# Fitting a helical minibinder to a VapC45 surface

A surface that mixes nonpolar side chains with flexible, charged arginines asks a binder to do two things at once: cover the former and offer polar partners to the latter. The site considered here, on the VapC45 PIN-like domain-containing protein from Chloroflexota, poses this problem to a three-helix minibinder of 84 residues.

Target sequence: MRLFFDESMGTKVPGALLHIGVPGAEDIERPKRGGPIQQGAADPAWLRWVGQHGYLGLSEDTAILQSVALVDLIRLSNCGLVFLKTGQAPRWEVLRLLLIRWEWLQAVERDVPRPFAFVLGRNRRARRVL

Starting binder: NRRRRRRRRRRLRRLLRRLKRRFARSNPTPEQRARYKDLIGNLIFYFINITTGDDDDDDEDFEEDVEEFYKAADEIEKLLREIQ

Here is the predicted structure of the unmutated complex.
């Protein structure tokens, strides 16, 4: 599975996943200099890129789901997204949640027709929002 | 409880496969195909929740996912009856 972590996710969680070599992670991307998406890029830019390149997008910025324009863009770009409702959880707790739900992430990325958007909570429960 | 969940998962897997086969053999309109895409997305999502969940998870959460799975399955069956 190919993962894109938006800027709301920070650098530590994707960095940790990349360094430990989690099975099934084909690619781990984030906003960075010299990458396809720069730090500070607006939400439409990374959403279009994620949809165009077939990445599974991960974000803690649930405000995106309150924007009619951004939700329309998610549909039009054929995105697959998982939003983490993790509040102000420390980075190790966010990493733990992703690892606990790793098989779920792989299955969702593989089997659910796009577009989709899910919210994954700290209680490990997921709901479909798109 | 663990054995009951395994039997439920097998039953749900068979239903999912059957509905996918029936739709694949149908001749839907573009509108019916769009409806199916949304409904099958729900069905697959709840199936994934059911099959990747911890066997020790709350029974209420498990039963909620099963209920939502059957709701999506019933809607697909209604759609399949409309395709003729």
């Amino acid at each position: 599975m190919r993962l894109f972590f938006d800027e709301s996710m920070g650098t530590k969680v994707p960095g940790a996943l990349l360094h430990i070599g989690v099975p099934g992670a084909e690619d781990i991307e984030r906003p960075k200099r010299g990458g396809p998406i720069q730090q500070g890029a607006a939400d439409p830019a990374w959403l279009r890129w994620v949809g165009q390149h077939g990445y599974l997008g991960l974000s803690e910025d649930t405000a995106i789901l309150q924007s009619v324009a951004l939700v329309d863009l998610i549909r039009l770009s054929n995105c697959g997204l998982v939003f983490l409702k993790t509040g102000q959880a420390p980075r190790w707790e966010v990493l733990r949640l992703l690892l606990i739900r790793w098989e779920w992430l792989q299955a969702v990325e593989r089997d659910v027709p796009r577009p989709f958007a899910f919210v994954l909570g700290r209680n490990r429960r997921a709901r479909r929002v798109l | 409880n663990r054995r009951r969940r395994r039997r439920r998962r097998r039953r749900l897997r068979r239903l999912l496969r059957r509905l996918k086969r029936r739709f694949a053999r149908s001749n839907p309109t573009p509108e019916q195909r769009a409806r199916y895409k949304d409904l099958i997305g729900n069905l697959i999502f709840y199936f994934i929740n059911i099959t990747t969940g911890d066997d020790d998870d709350d029974d209420e959460d498990f039963e909620e996912d099963v209920e939502e799975f059957y709701k999506a399955a019933d809607e697909i069956e209604k759609l399949l009856r409309e395709i003729q």

Each candidate is made from, and compared with, the current lead, initially the starting binder. All structures and outcomes are computed predictions, untested by experiment. Residues belong to the binder unless identified as the target's.

## 1. G41W/I48V

In helix 2, G41 grazes target V112, P113 and R128, while I48 rests against target W104, A107 and V108. The pair of mutations is predicted to destabilize the complex greatly. No reliable pose emerges, so crowding by tryptophan cannot be separated from lost packing at valine.

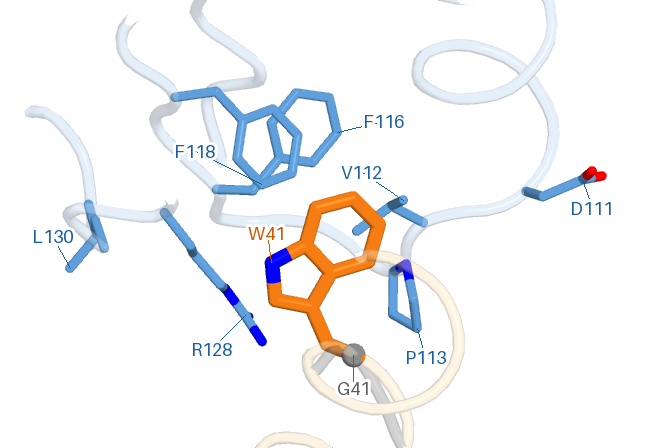
G41W laid onto the earlier pose near target V112, P113 and R128, with the old side chain gray, the new one orange and target residues blue. These views use one predicted model apiece and draw its polar contacts as dashes; the description keeps to bonds found in a majority of the models.

## 2. G41E

The same glycine, beside target V112, P113 and R128, is now mutated alone. Predicted affinity falls sharply, and the binder's placement becomes uncertain. Glutamate could in principle pair with target R128, but there is probably too little room.

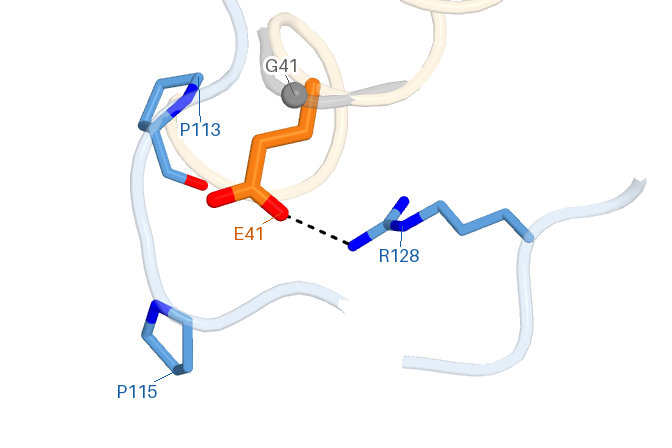
G41E beside target P113, P115 and R128.

## 3. F45Q

The ring of F45, in helix 2, lies against target strand residues F118, A126, R127 and R128. The candidate is far inferior by the score and has no dependable pose. Polar glutamine presumably cannot replace a broad aromatic face.

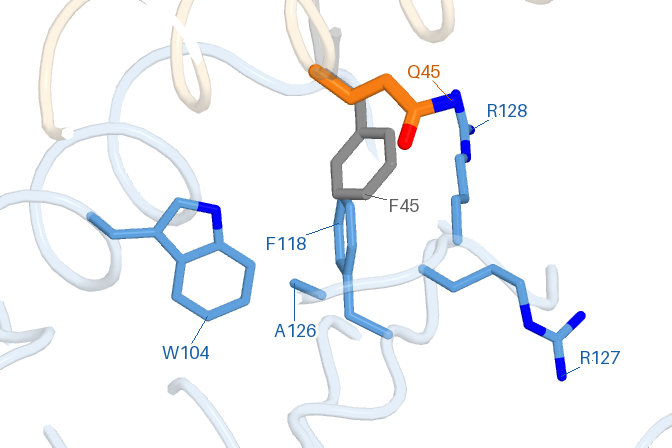
F45Q among target W104, F118, A126, R127 and R128.

## 4. R8A/F47K

Neither R8 in helix 1 nor F47 in helix 2 touches the target consistently. Predicted affinity rises, and this candidate becomes the current lead. Neither new residue makes steady contact, so the interface does not explain the gain, and neither mutation can be credited alone.

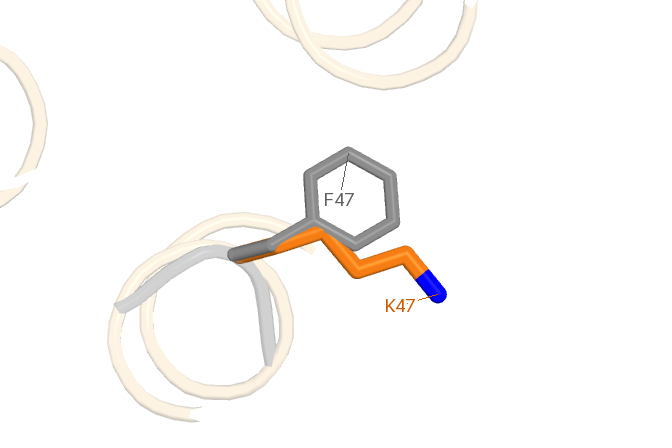
F47K, with no target residue close enough to draw.

## 5. D61Y/Y70K

In helix 3, D61 lies against target R125 and forms a salt bridge with it, whereas Y70 has no regular target partner. Predicted affinity is essentially unchanged, and the mutations are not kept. Y61 retains the packing without the bridge, and K37 loses contact with target P113. That salt bridge appears replaceable.

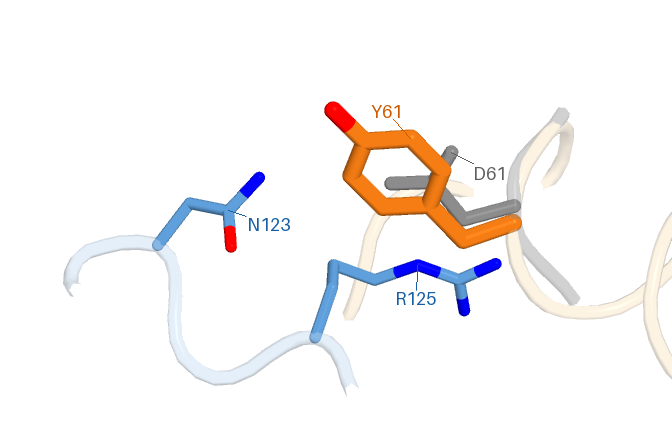
D61Y near target N123 and R125.

## 6. G41Y/F45Y

Tyrosines replace G41, which skims target V112, P113 and R128, and F45, which covers the target's strands. The complex is predicted to be strongly destabilized, with no well-defined arrangement. Bulk at position 41 could suffice to explain this, leaving the effect of the hydroxyl at 45 unknown.

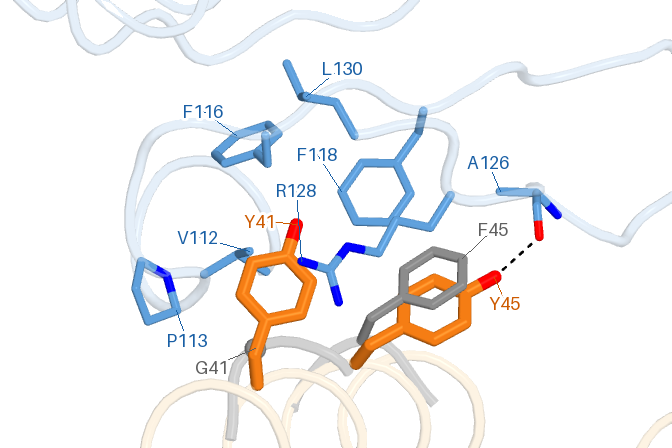
G41Y/F45Y with target V112, P113, F118, A126 and R128.

## 7. G41M/D61E

G41 lightly contacts target V112, P113 and R128, and D61 pairs with target R125. This candidate is far inferior by the score. E61 keeps the salt bridge and M41 meets target F116 and R128, but K37 loses target P113 and R114, and F45 loses target R128. Although D38 gains a bridge to target R128 and I44 reaches target P113, the pattern suggests that methionine displaces helix 2.

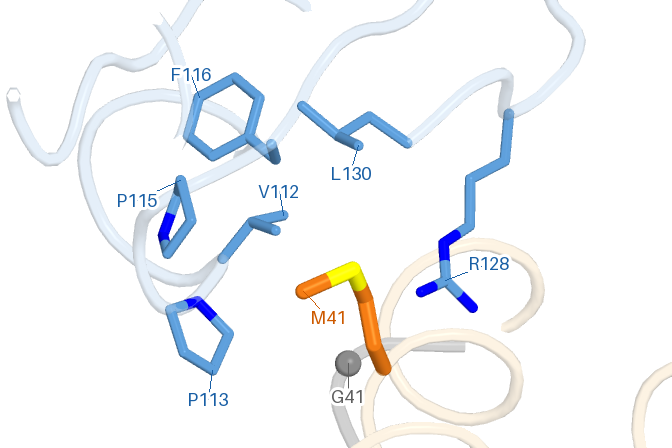
G41M near target P113, F116 and R128.

## 8. I44P

I44, in helix 2, sits against target D111 and V112. Predicted affinity falls steeply, and no trustworthy pose remains. Proline lacks a backbone amide hydrogen and probably distorts the helix.

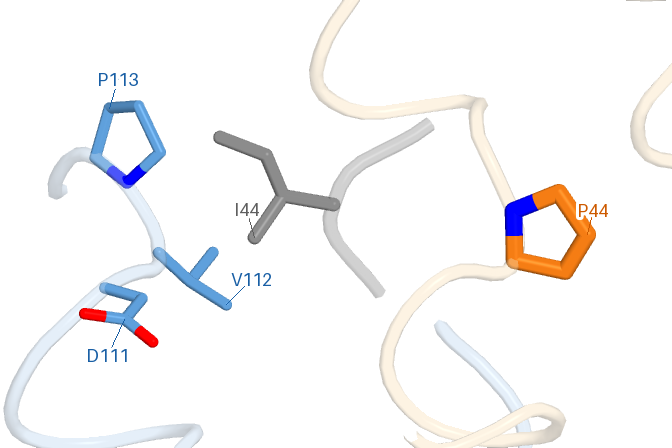
I44P laid onto the earlier pose beside target D111, V112 and P113.

## 9. N42S/D61Y

N42, in helix 2, hydrogen-bonds to target R128, while D61 bridges to target R125. Together the mutations are predicted to stabilize the complex, and both enter the current lead.

S42 keeps the hydrogen bond, the G41 backbone gains one to target R128, and F45 reaches target W104. Y61 lies against target R125, which loses its bridges to positions 61 and 65. The smaller serine may let helix 2 settle closer, although no candidate isolates it.

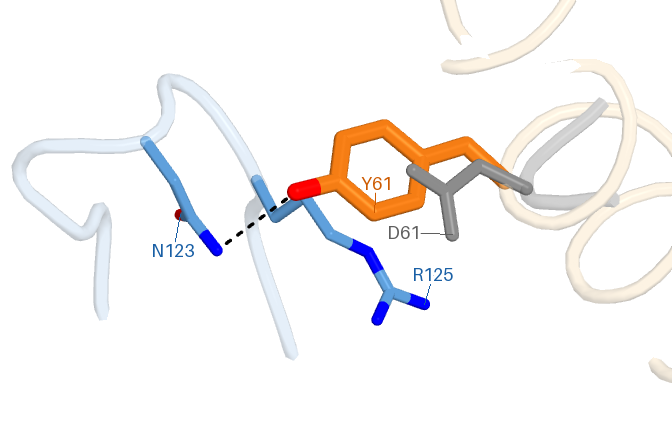
D61Y alongside target N123 and R125.

## 10. I44T

Threonine replaces the isoleucine that contacts target D111 and V112. Predicted affinity falls. T44 keeps both neighbours, but the G41 backbone bond to target R128 disappears, suggesting that a smaller, more polar residue seats the helix less well.

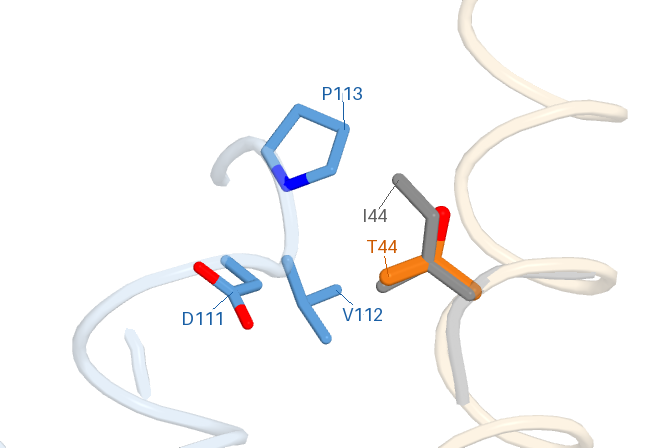
I44T with target D111, V112 and P113.

## 11. G53L

G53, in the loop after helix 2, brushes target R101. The candidate is about level by the score, and the current lead stands. Leucine makes only the same marginal contact, apparently adding little useful packing.

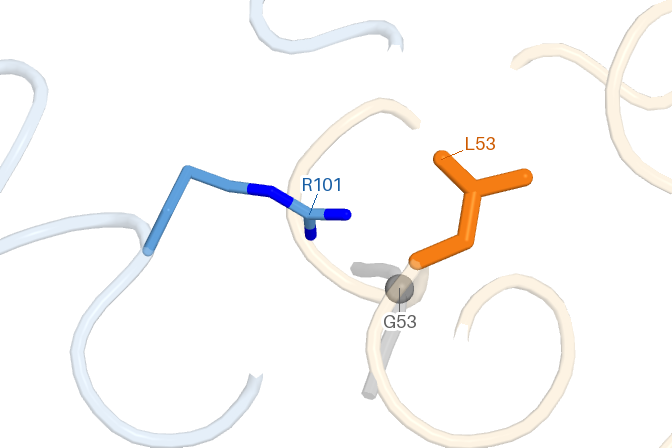
G53L near target R101.

## 12. I48L/N49D

I48 nestles against target W104, A107 and V108, and its helix 2 neighbour N49 hydrogen-bonds to target W104. A large destabilization is predicted, and the binder cannot be placed reliably. Altered branching at 48, a new charge at 49, or both could be responsible.

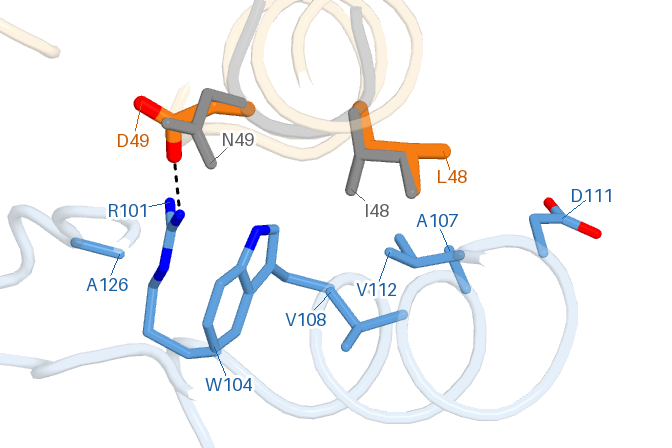
I48L/N49D facing target W104, A107 and V108.

## 13. I40L/S42F

I40, in helix 2, makes glancing contact with target P113, while S42 hydrogen-bonds to target R128. Predicted affinity falls far below that of the current lead. L40 remains peripheral, whereas F42 exchanges the hydrogen bond for packing against that arginine. Position 42 is therefore the likelier cause, though this is unproven.

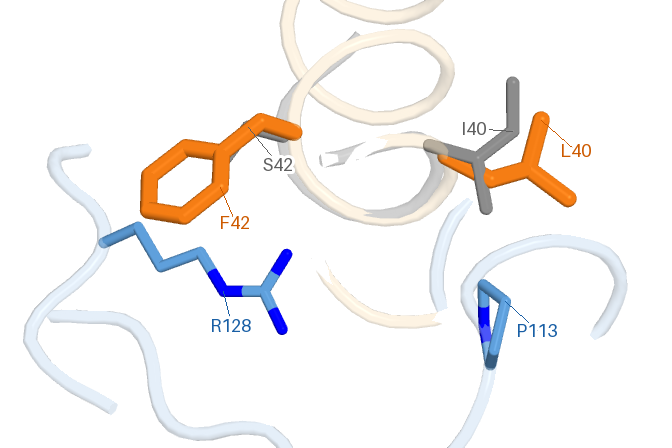
I40L/S42F beside target P113 and R128.

## 14. N49L/Y61R

N49 supplies a hydrogen bond to target W104, and Y61 leans on target R125. The candidate is greatly inferior by the score, and its pose is unresolved. Leucine's side chain cannot hydrogen-bond and arginine may repel target R125, so either could contribute.

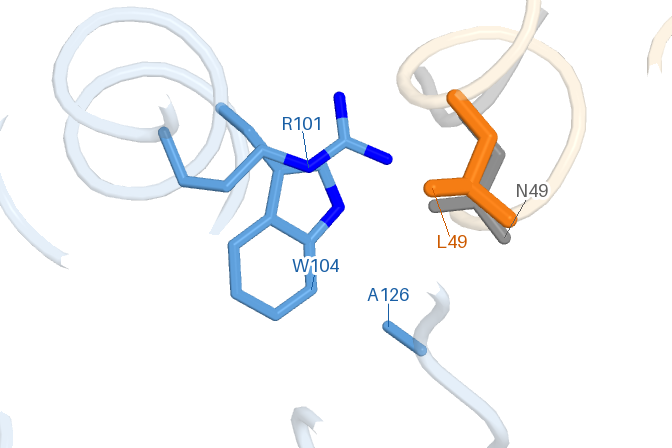
N49L near target R101, W104 and A126.

## 15. G41E/Y61E

G41 now bonds through its backbone to target R128, and Y61 contacts target R125. The mutations are predicted to destabilize the complex severely, leaving no credible pose. G41E was already very damaging alone and probably accounts for much of the loss.

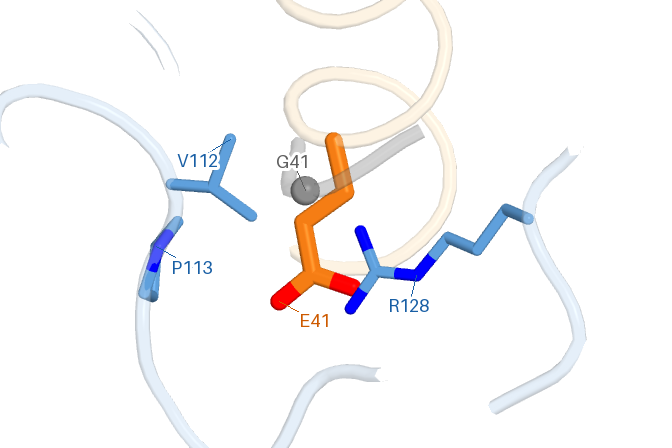
G41E with target V112, P113 and R128.

## 16. K37N/I48M

K37, in helix 2, lies along target P113 and hydrogen-bonds to the backbone of target R114, while I48 meets target W104, A107 and V108. Predicted affinity falls heavily, and the binding geometry is uncertain. Asparagine may be too short, or flexible methionine may fit less snugly than isoleucine.

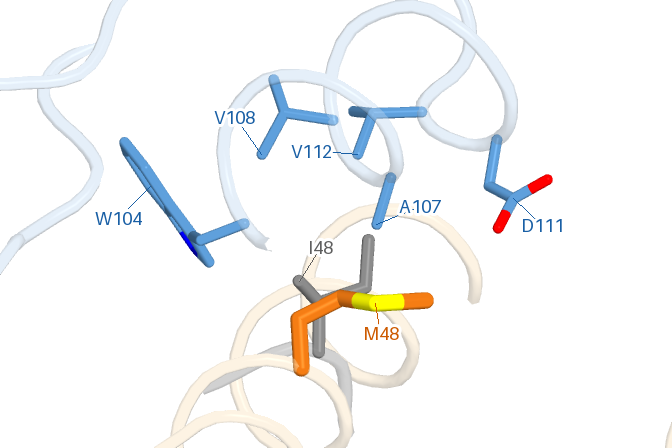
I48M opposite target W104, A107 and V108.

## 17. D65N

D65, in helix 3, has no persistent target contact in the current lead. The candidate is superior by the score and is carried forward. N65 also lacks a steady partner, but D58 and E60 gain salt bridges to target R125, and Y61 hydrogen-bonds to the backbone of target A126. Removing a charge from this acidic stretch may ease internal repulsion and let its neighbours reorient.

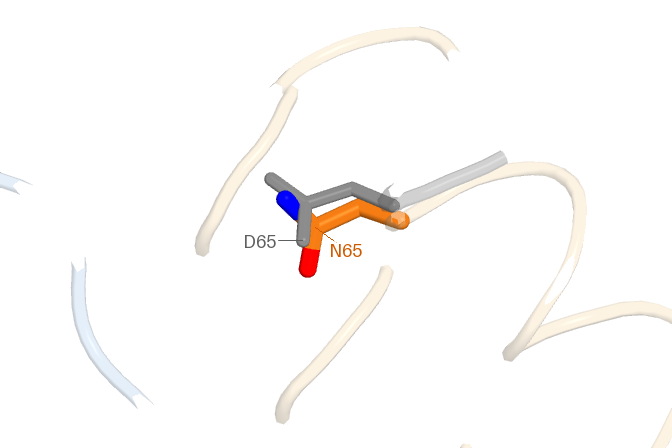
D65N, with no target residue near enough to show.

## The resulting design and its interface

The best design overall carries R8A/N42S/F47K/D61Y/D65N. It is far superior to the starting binder by the score, and its interface is predicted with confidence.

Final binder: NRRRRRRARRRLRRLLRRLKRRFARSNPTPEQRARYKDLIGSLIFYKINITTGDDDDDDEYFEENVEEFYKAADEIEKLLREIQ

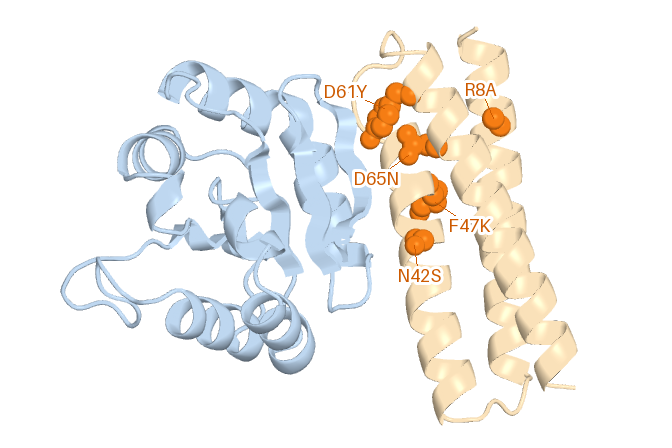
The final complex, with the target pale blue, the binder pale orange and side chains that differ from the start as orange spheres.

The predictions favor a nonpolar face on helix 2: isoleucine at 44 against target D111 and V112, phenylalanine at 45 against the target's strands and W104, and isoleucine at 48 against target W104, A107 and V108. Near target R128 they favor glycine at 41 and a small hydrogen-bonding residue at 42, alongside a backbone bond from D38. K37, N49 and T52 flank this core, although their individual contributions, like that of I48, are not isolated.

Around target R125, the favored arrangement combines acidic residues at 58, 60 and 64 with tyrosine at 61 and neutral asparagine at 65. The predictions argue against a sizeable side chain at 41, proline or threonine at 44 and glutamine at 45. More tentatively, they disfavor bulk at 42, a reshaped side chain at 48, loss of the amide at 49 and positive charge at 61.